The target is a GYD domain-containing protein from a Chloroflexota bacterium.

Target sequence: MSTRVALIVIGTFKQDWFGLAPVAQSDFVARVGKIADAAGLEPQTGYRLTATPGAFLEVWEGADRTAVDQAVRELQAMGYTRYIDARWLIGEREVGEPKVRASRSTNGPKVRRR

Starting nanobody, numbered sequentially along its chain: QVQLQESGGGLVQAGGSLRLSCAASGNIERFPAMGWYRQAPGKEREFVASITRGGSTKYADSVKGRFTISRDNAKNTVYLQMNSLKPEDTAVYYCAVFKSPLAEFLGLPDYWGQGTQVTVSS

Co-folded model of the target and the binder:
């Protein structure tokens, strides 16, 4: 089982977005979805951010860092940031330190950990 | 690619009820949201209701309190229960899928069904 990688996008629509005809807005959204699909990204969740009009957060998950990096490059190449002021955050699942069977005894020097 | 098939439309008297179904060809838990839109003759397609993967719902003001959207993940199906129907509800009803949170936020569905006719007579 491989560790999956998150792509978090925090974005705010820019003025140029609002100048697009409705069909161009739909084409943009469809192209974003196609790029995500091609990279194998799965949509996880999204939020409208309430402090700033037009701001949003969305989370995607991919198989590995390479898939996420490729998707970001393609989104940037297609002009994503002309319409969205975007901050890209990439995260890996953070698991606590691997569970090693730990001694529960703290009573003495018979535990040889350092 | 997902395919969407609506069913349950028909002719009903004002005050009556109908339940629309939208069966999806894929696992609907993958999608952030699904919804229903409608288009009356000579009008633009308008939002009716949506439901997120987490179960949160939204409704157009004109249908609040009368329509209920729900989902059955095991059947890959989304439903629209329409009560207290009015002649103004007459339209072709379309099932819709939002493939991304961005699509949902913008109200711009990625996939549409073929539509089912609902006719409410007075």
């Amino acid at each position: 089982m491989s560790t999956r990688v998150a792509l978090i996008v925090i974005g705010t629509f820019k003025q140029d977005w609002f100048g697009l005809a409705p069909v161009a807005q739909s084409d943009f959204v469809a192209r974003v979805g196609k790029i995500a699909d091609a990279a194998g990204l799965e949509p996880q969740t999204g939020y409208r951010l309430t402090a700033t009009p037009g701001a949003f957060l969305e989370v995607w998950e991919g198989a590995d860092r390479t898939a996420v990096d490729q998707a970001v490059r393609e989104l940037q190449a297609m002009g994503y940031t002309r319409y969205i002021d975007a901050r890209w955050l990439i995260g890996e699942r953070e698991v606590g330190e691997p569970k090693v069977r730990a001694s529960r005894s703290t009573n003495g020097p018979k535990v040889r950990r350092r | 690619q997902v395919q969407l098939q609506e069913s349950g439309g028909g002719l009903v008297q004002a005050g009556g009820s109908l339940r629309l179904s939208c069966a999806a060809s894929g696992n609907i838990e993958r999608f952030p949201a699904m919804g229903w839109y409608r288009q009356a003759p000579g009008k633009e397609r308008e939002f009716v209701a949506s439901i997120t993967r987490g179960g949160s719902t939204k409704y157009a003001d004109s249908v609040k309190g009368r329509f209920t959207i729900s989902r059955d993940n095991a059947k890959n199906t989304v439903y629209l229960q329409m009560n207290s129907l009015k002649p103004e509800d007459t339209a072709v009803y379309y099932c819709a899928v939002f493939k991304s949170p961005l699509a949902e936020f913008l109200g711009l569905p990625d996939y549409w069904g073929q539509g089912t006719q609902v006719t409410v007579s007075s």

All structures here are models, and the effects on binding are estimated from them without any experimental test.

The first mutant, A103->L, is predicted to bind worse than the starting nanobody. A103 lies in the binder's CDR3 loop and only grazes V29 on a target helix. Leucine might seem a natural partner for valine, but the mutant cannot be placed reliably on the target, so there may be too little room for it.

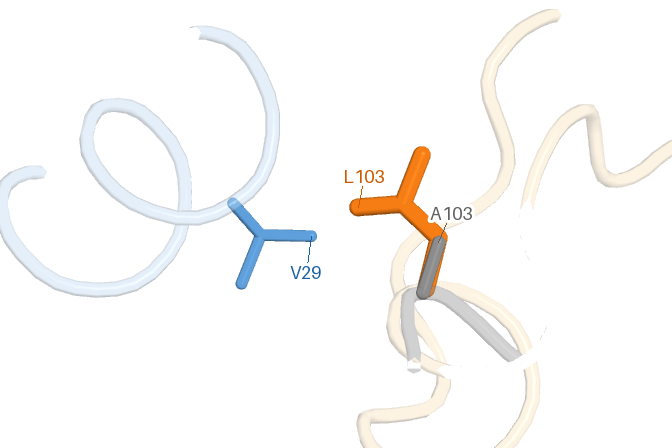
A103->L beside target V29, with the old side chain in gray, the new one in orange and target residues in blue. Throughout, dashed lines are the polar contacts of just the one model drawn; the discussion ignores those that don't recur across predictions.

With R30->I + L106->P + Y111->L, computed binding goes down. In the working design, still the starting sequence, R30 in CDR1 forms a salt bridge with target E42. In CDR3, L106 rests against target F13 and W17, and Y111 brushes target D37. Isoleucine has no charge and proline constrains the backbone, but the modeled complex is too uncertain to show which change matters.

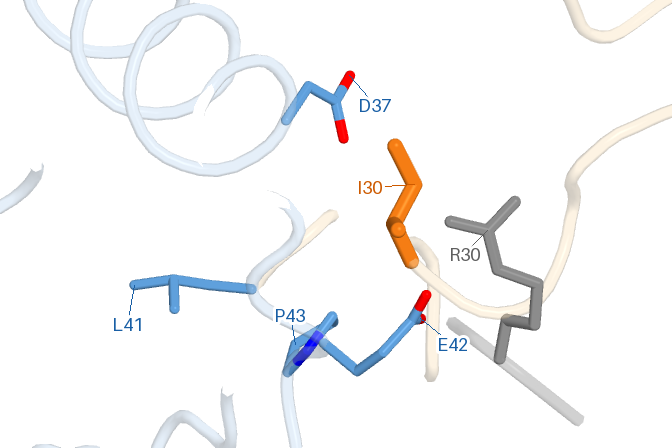
R30->I, laid onto the earlier design's pose, near target D37, E42 and P43.

R30->Q + L108->Q + Y111->F is also predicted to bind worse. Glutamine removes the charge at binder position 30 and puts a polar amide where L108, in CDR3, lies against target Q25 and V29. Phenylalanine deletes the hydroxyl of Y111. No dependable arrangement emerges, and these effects cannot be separated.

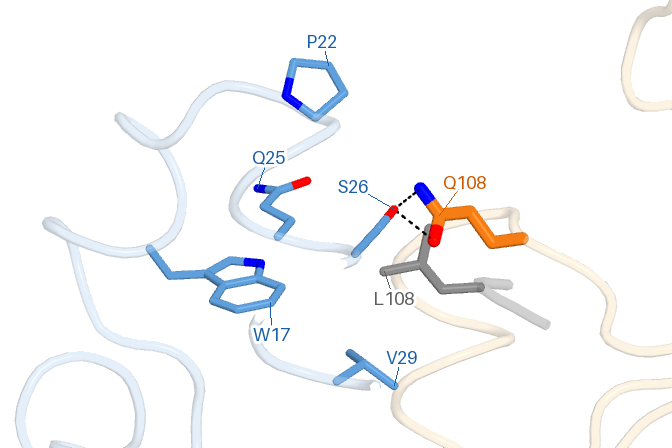
L108->Q among target W17, Q25, S26 and V29.

Computed binding falls for S100->A + L102->A + F105->T, all in CDR3. Binder S100 touches target W60, L102 nestles against target F13 and F56, and F105 lies on target R48 and F56. The backbones of L102 and F105 also hydrogen-bond to target E58 and R48, respectively. The smaller side chains offer much less nonpolar surface to these strands, which may be why the model finds no convincing fit.

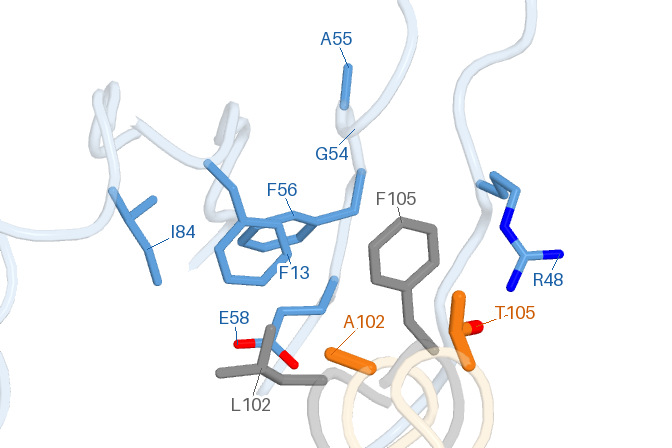
L102->A + F105->T, laid onto the earlier design's pose, with target F13, R48, F56 and E58.

L102->F on its own is predicted to bind worse. An aromatic ring could in principle suit target F13 and F56, yet the mutant's position on the target becomes uncertain. Phenylalanine is larger and flatter than leucine, so this site probably selects for shape as well as hydrophobicity.

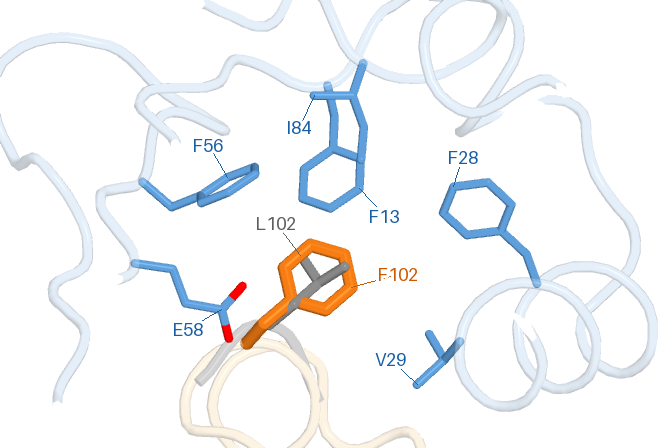
L102->F near target F13, F56 and E58.

For R53->E, computed binding goes down. The binder's R53, in CDR2, hydrogen-bonds to the backbone of target P43 and Q44. Glutamate cannot donate hydrogen bonds to backbone carbonyls, and it brings negative charge near target E42. Either could explain the loss, although no trustworthy complex is available to check.

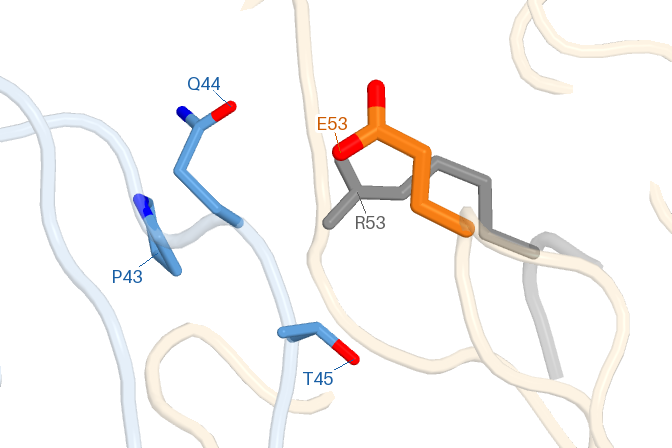
R53->E beside target P43, Q44 and T45.

The mutant R53->L + K99->E + L102->A is predicted to bind worse than the working design. It gives up the hydrogen-bonding side chain of R53 and most of the nonpolar bulk of L102. It also reverses the charge of K99, a CDR3 residue that forms a salt bridge with target D37. Each is a plausible cost, and the unresolved binding geometry singles out none.

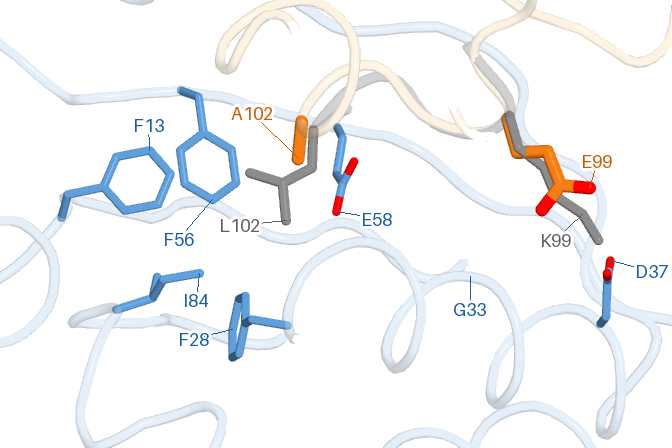
K99->E + L102->A, laid onto the earlier design's pose, with target F13, D37, F56 and E58.

P32->V leaves computed binding about the same. In CDR1, valine leans on target P43 just as proline does. Nearby, binder R30 gains a salt bridge with target D37 and contact with G40 and E42, while binder R53 loses its hydrogen bond to the backbone of target Q44. These shifts may offset one another, and the working design keeps P32.

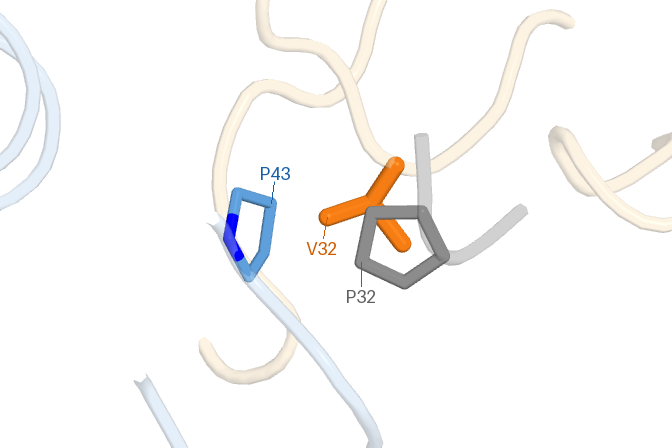
P32->V against target P43.

R30->G lowers computed binding. Removing this side chain eliminates the means of pairing with target E42, and the model no longer settles on a complex. As a lone replacement, it suggests that the arginine matters, though the extra flexibility of glycine could also disturb CDR1.

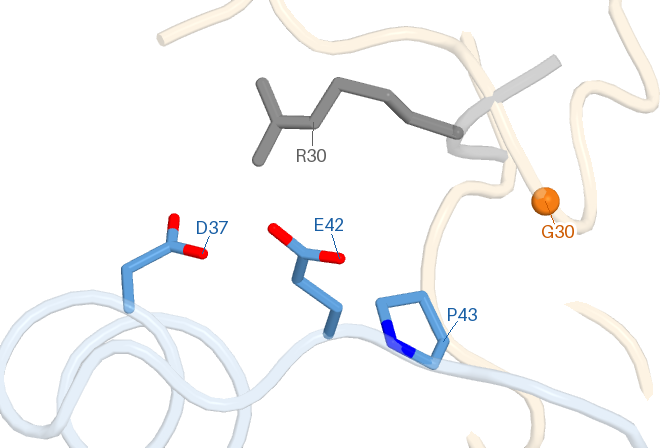
R30->G near target D37, E42 and P43.

The prediction for F105->E is worse binding. Glutamate might be expected to pair with target R48, but the binder's phenylalanine makes its hydrogen bond to that residue through the backbone, while its ring covers R48 and F56. The mutant has no well-defined placement. A nonpolar side chain probably suits this spot better than a charge that must shed water.

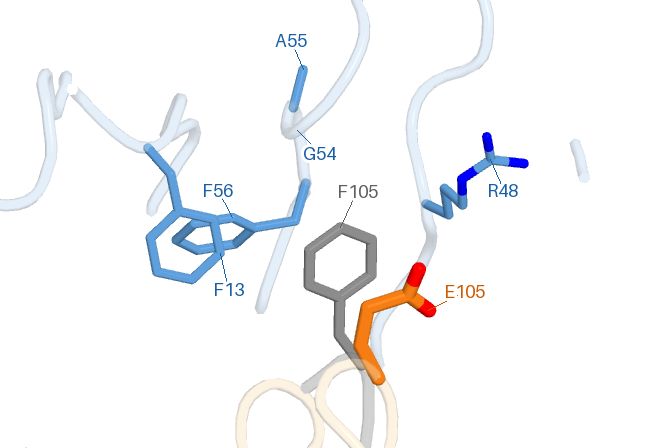
F105->E with target F13, R48 and F56.

A103->V is predicted to bind worse too. Valine is a smaller step from alanine than leucine is, yet the modeled complex is again unreliable. The light touch on target V29 does not explain this by itself, but both results suggest that binder position 103 should stay small.

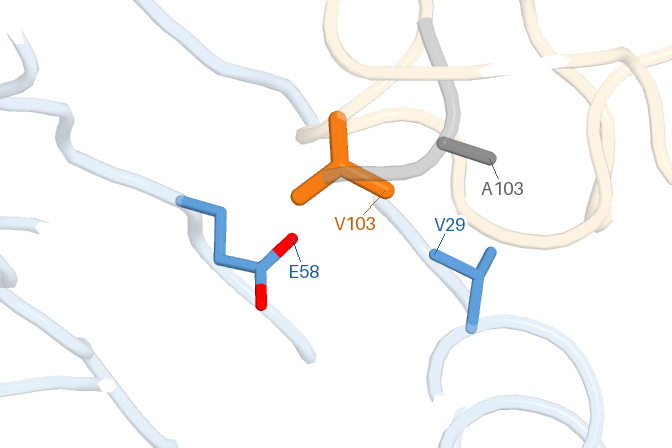
A103->V, laid onto the earlier design's pose, near target V29 and E58.

Computed binding drops with R30->P + R53->K + S100->T. Proline cannot replace the binder's salt bridge to target E42. Lysine keeps the charge of R53 but has less reach and fewer hydrogen-bond donors, and threonine adds a methyl group beside target W60. The resulting geometry is doubtful, and with R30 also gone, the two conservative replacements cannot be judged.

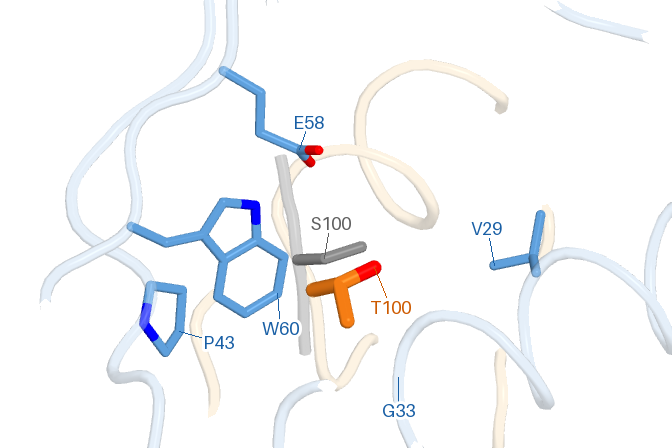
S100->T near target P43, E58 and W60.

R30->Y + R53->F + F105->S is predicted to bind worse. Aromatic rings replace both binder arginines facing the target strand from E42 to Q44, and serine removes the ring that covers target R48 and F56. Polar anchoring and nonpolar contact are probably weakened together, though the model gives no firm picture.

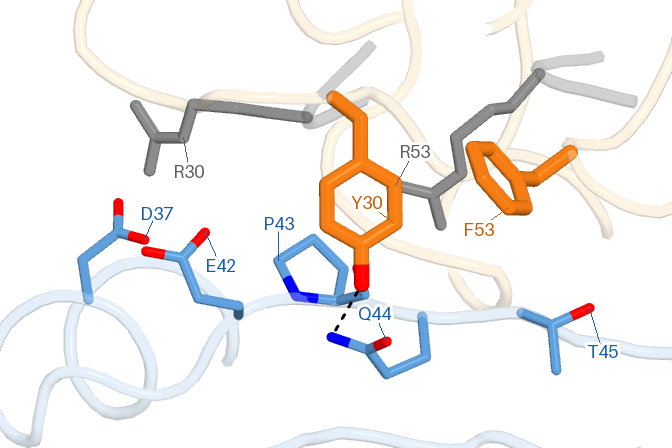
R30->Y + R53->F near target D37, E42, P43 and Q44.

With R30->N + S100->M + A103->L, computed binding again goes down, and the binder's placement is unclear. Asparagine is short and neutral, a poor substitute in the salt bridge to target E42, and methionine needs more space than serine beside target W60. Since A103->L is unfavorable alone, little can be concluded about the other replacements.

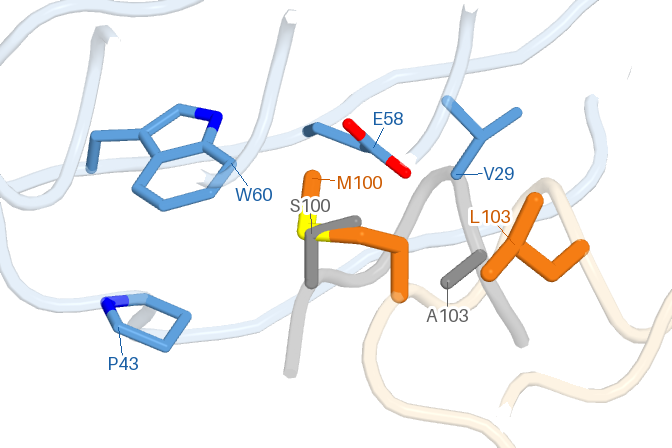
S100->M + A103->L with target V29, E58 and W60.

L102->A, now by itself, is predicted to bind worse. Alanine could still make the backbone hydrogen bond to target E58, but is probably too short to fill the space by target F13 and F56, and no credible complex results. With both a smaller and a larger residue disfavored, leucine appears well matched to this site.

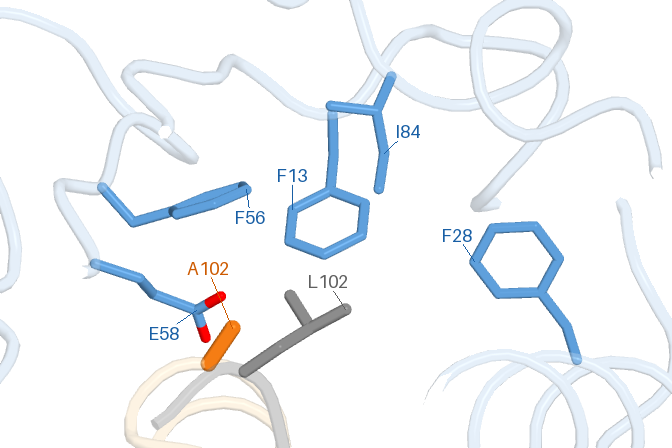
L102->A near target F13, F56 and E58.

L108->Y is predicted to bind far better and becomes the working design. The binder's leucine contacts Q25 and V29 on the target helix, whereas tyrosine lies against Q25 and S26 and adds a hydrogen bond to Q25. This patch is partly polar, so the gain plausibly comes from a side chain that offers both a broad ring and a hydrogen-bonding group.

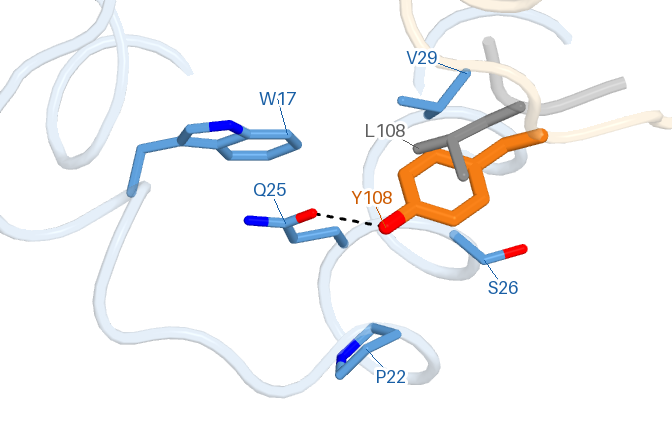
L108->Y among target W17, P22, Q25, S26 and V29.

Computed binding goes down sharply for R53->L + F105->L + Y108->S. In the new working design, binder R53 only skims target P43 and Q44, while F105 lies along target G46, Y47 and R48. Serine keeps a hydroxyl at position 108 but lacks the ring and reach that tyrosine brings to target Q25 and S26. That is a likely cost, but the complex is poorly defined and the replacements are confounded.

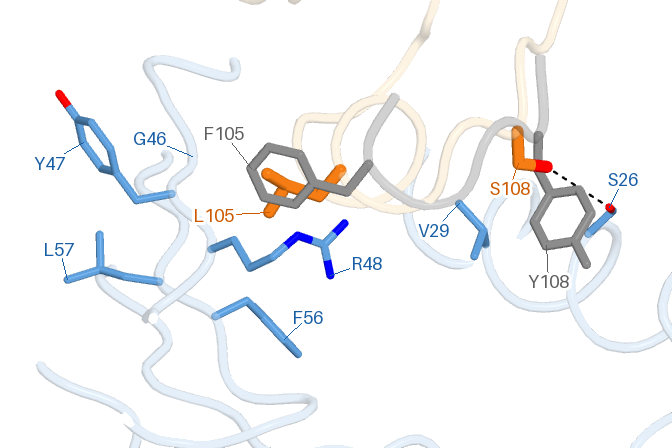
F105->L + Y108->S with target S26, V29, G46, Y47 and R48.

F105->L alone is predicted to bind better, and the working design now carries L105 along with Y108. Leucine retains contact with target G46 and Y47 and the backbone hydrogen bond to R48, although it no longer rests against R48. The contacts do not explain the gain; a smaller nonpolar side chain may simply fit more easily. The preceding drop therefore probably comes from R53->L, Y108->S or both.

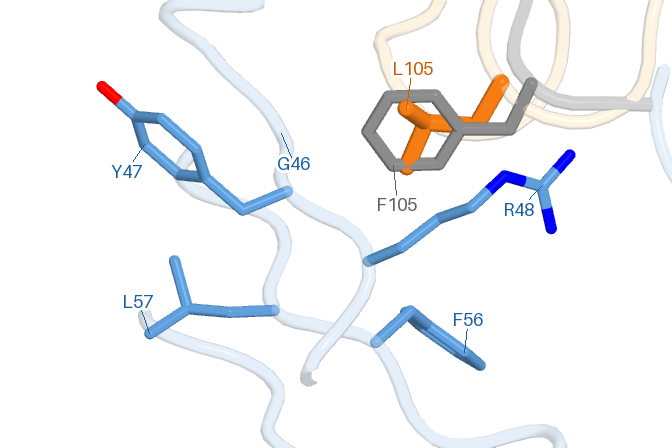
F105->L along target G46, Y47 and R48.

With P32->Y + K99->L + G107->N, computed binding goes up, and all three replacements join the working design. Binder Y32 extends the contact with target P43 to Q44 and T45. L99 gives up the salt bridge to target D37 and lies against helix residues G33 and K34. Position 107, in CDR3, makes no consistent target contact before or after.

The binder's arginines also shift. R30 pairs with target D37, while R53 forms a salt bridge with E42 and leans on P43, losing a hydrogen bond to the Q44 backbone. Broader packing, with both acidic residues still paired, could account for the gain, but no single replacement can be credited.

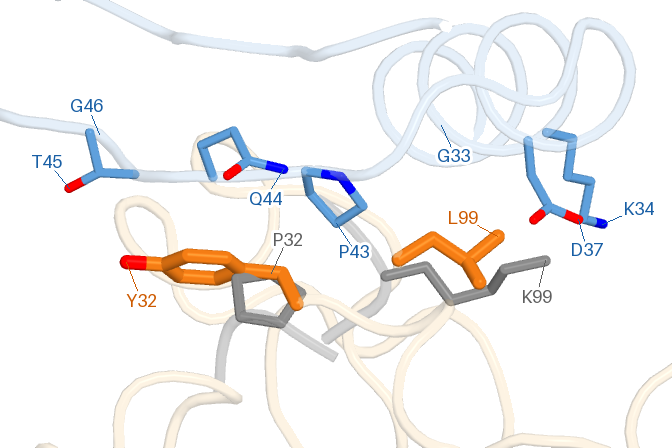
P32->Y + K99->L with target G33, K34, D37, P43, Q44 and T45.

The best design overall carries P32->Y + K99->L + F105->L + G107->N + L108->Y. It is predicted to bind far better than the starting nanobody, and its interface is modeled with confidence.

Final sequence: QVQLQESGGGLVQAGGSLRLSCAASGNIERFYAMGWYRQAPGKEREFVASITRGGSTKYADSVKGRFTISRDNAKNTVYLQMNSLKPEDTAVYYCAVFLSPLAELLNYPDYWGQGTQVTVSS

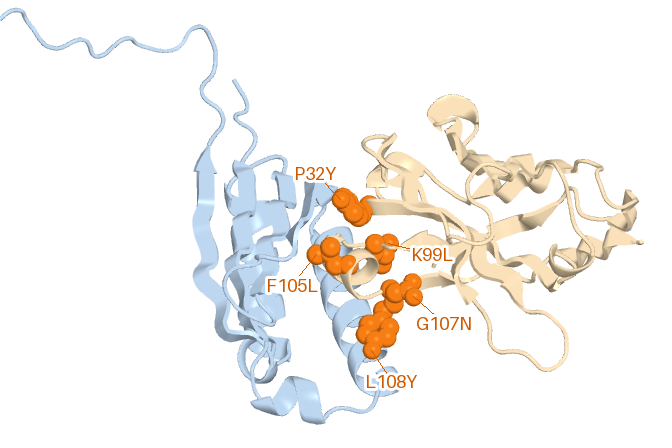
The final complex, with the target in pale blue, the binder in pale orange and side chains that differ from the start as orange spheres.

For this target, the predictions favor a CDR3 that spans the helices and strands with closely fitted, mostly nonpolar side chains. Binder L102 sits against target F13 and F56, L106 against F13 and W17, and L105 against Y47, while the backbones of L102 and L105 hydrogen-bond to target E58 and R48. Binder S100 and P101 meet target W60, and P101 also covers P43, T45, G46 and E58. The clearest single gain is tyrosine at binder position 108, which brings a ring and a hydrogen bond to the polar patch at target Q25 and S26.

Around this core, the predictions favor arginines at binder positions 30 and 53, facing target D37 and E42. Tyrosine at 32, along target P43 to T45, and leucine at 99, beside target G33 and K34, are supported only as part of a combination with N107. The binder changes to avoid, going by the models, are enlarging A103, swapping L102 for alanine or phenylalanine, placing an acidic residue at 53 or 105, and removing the side chain of R30.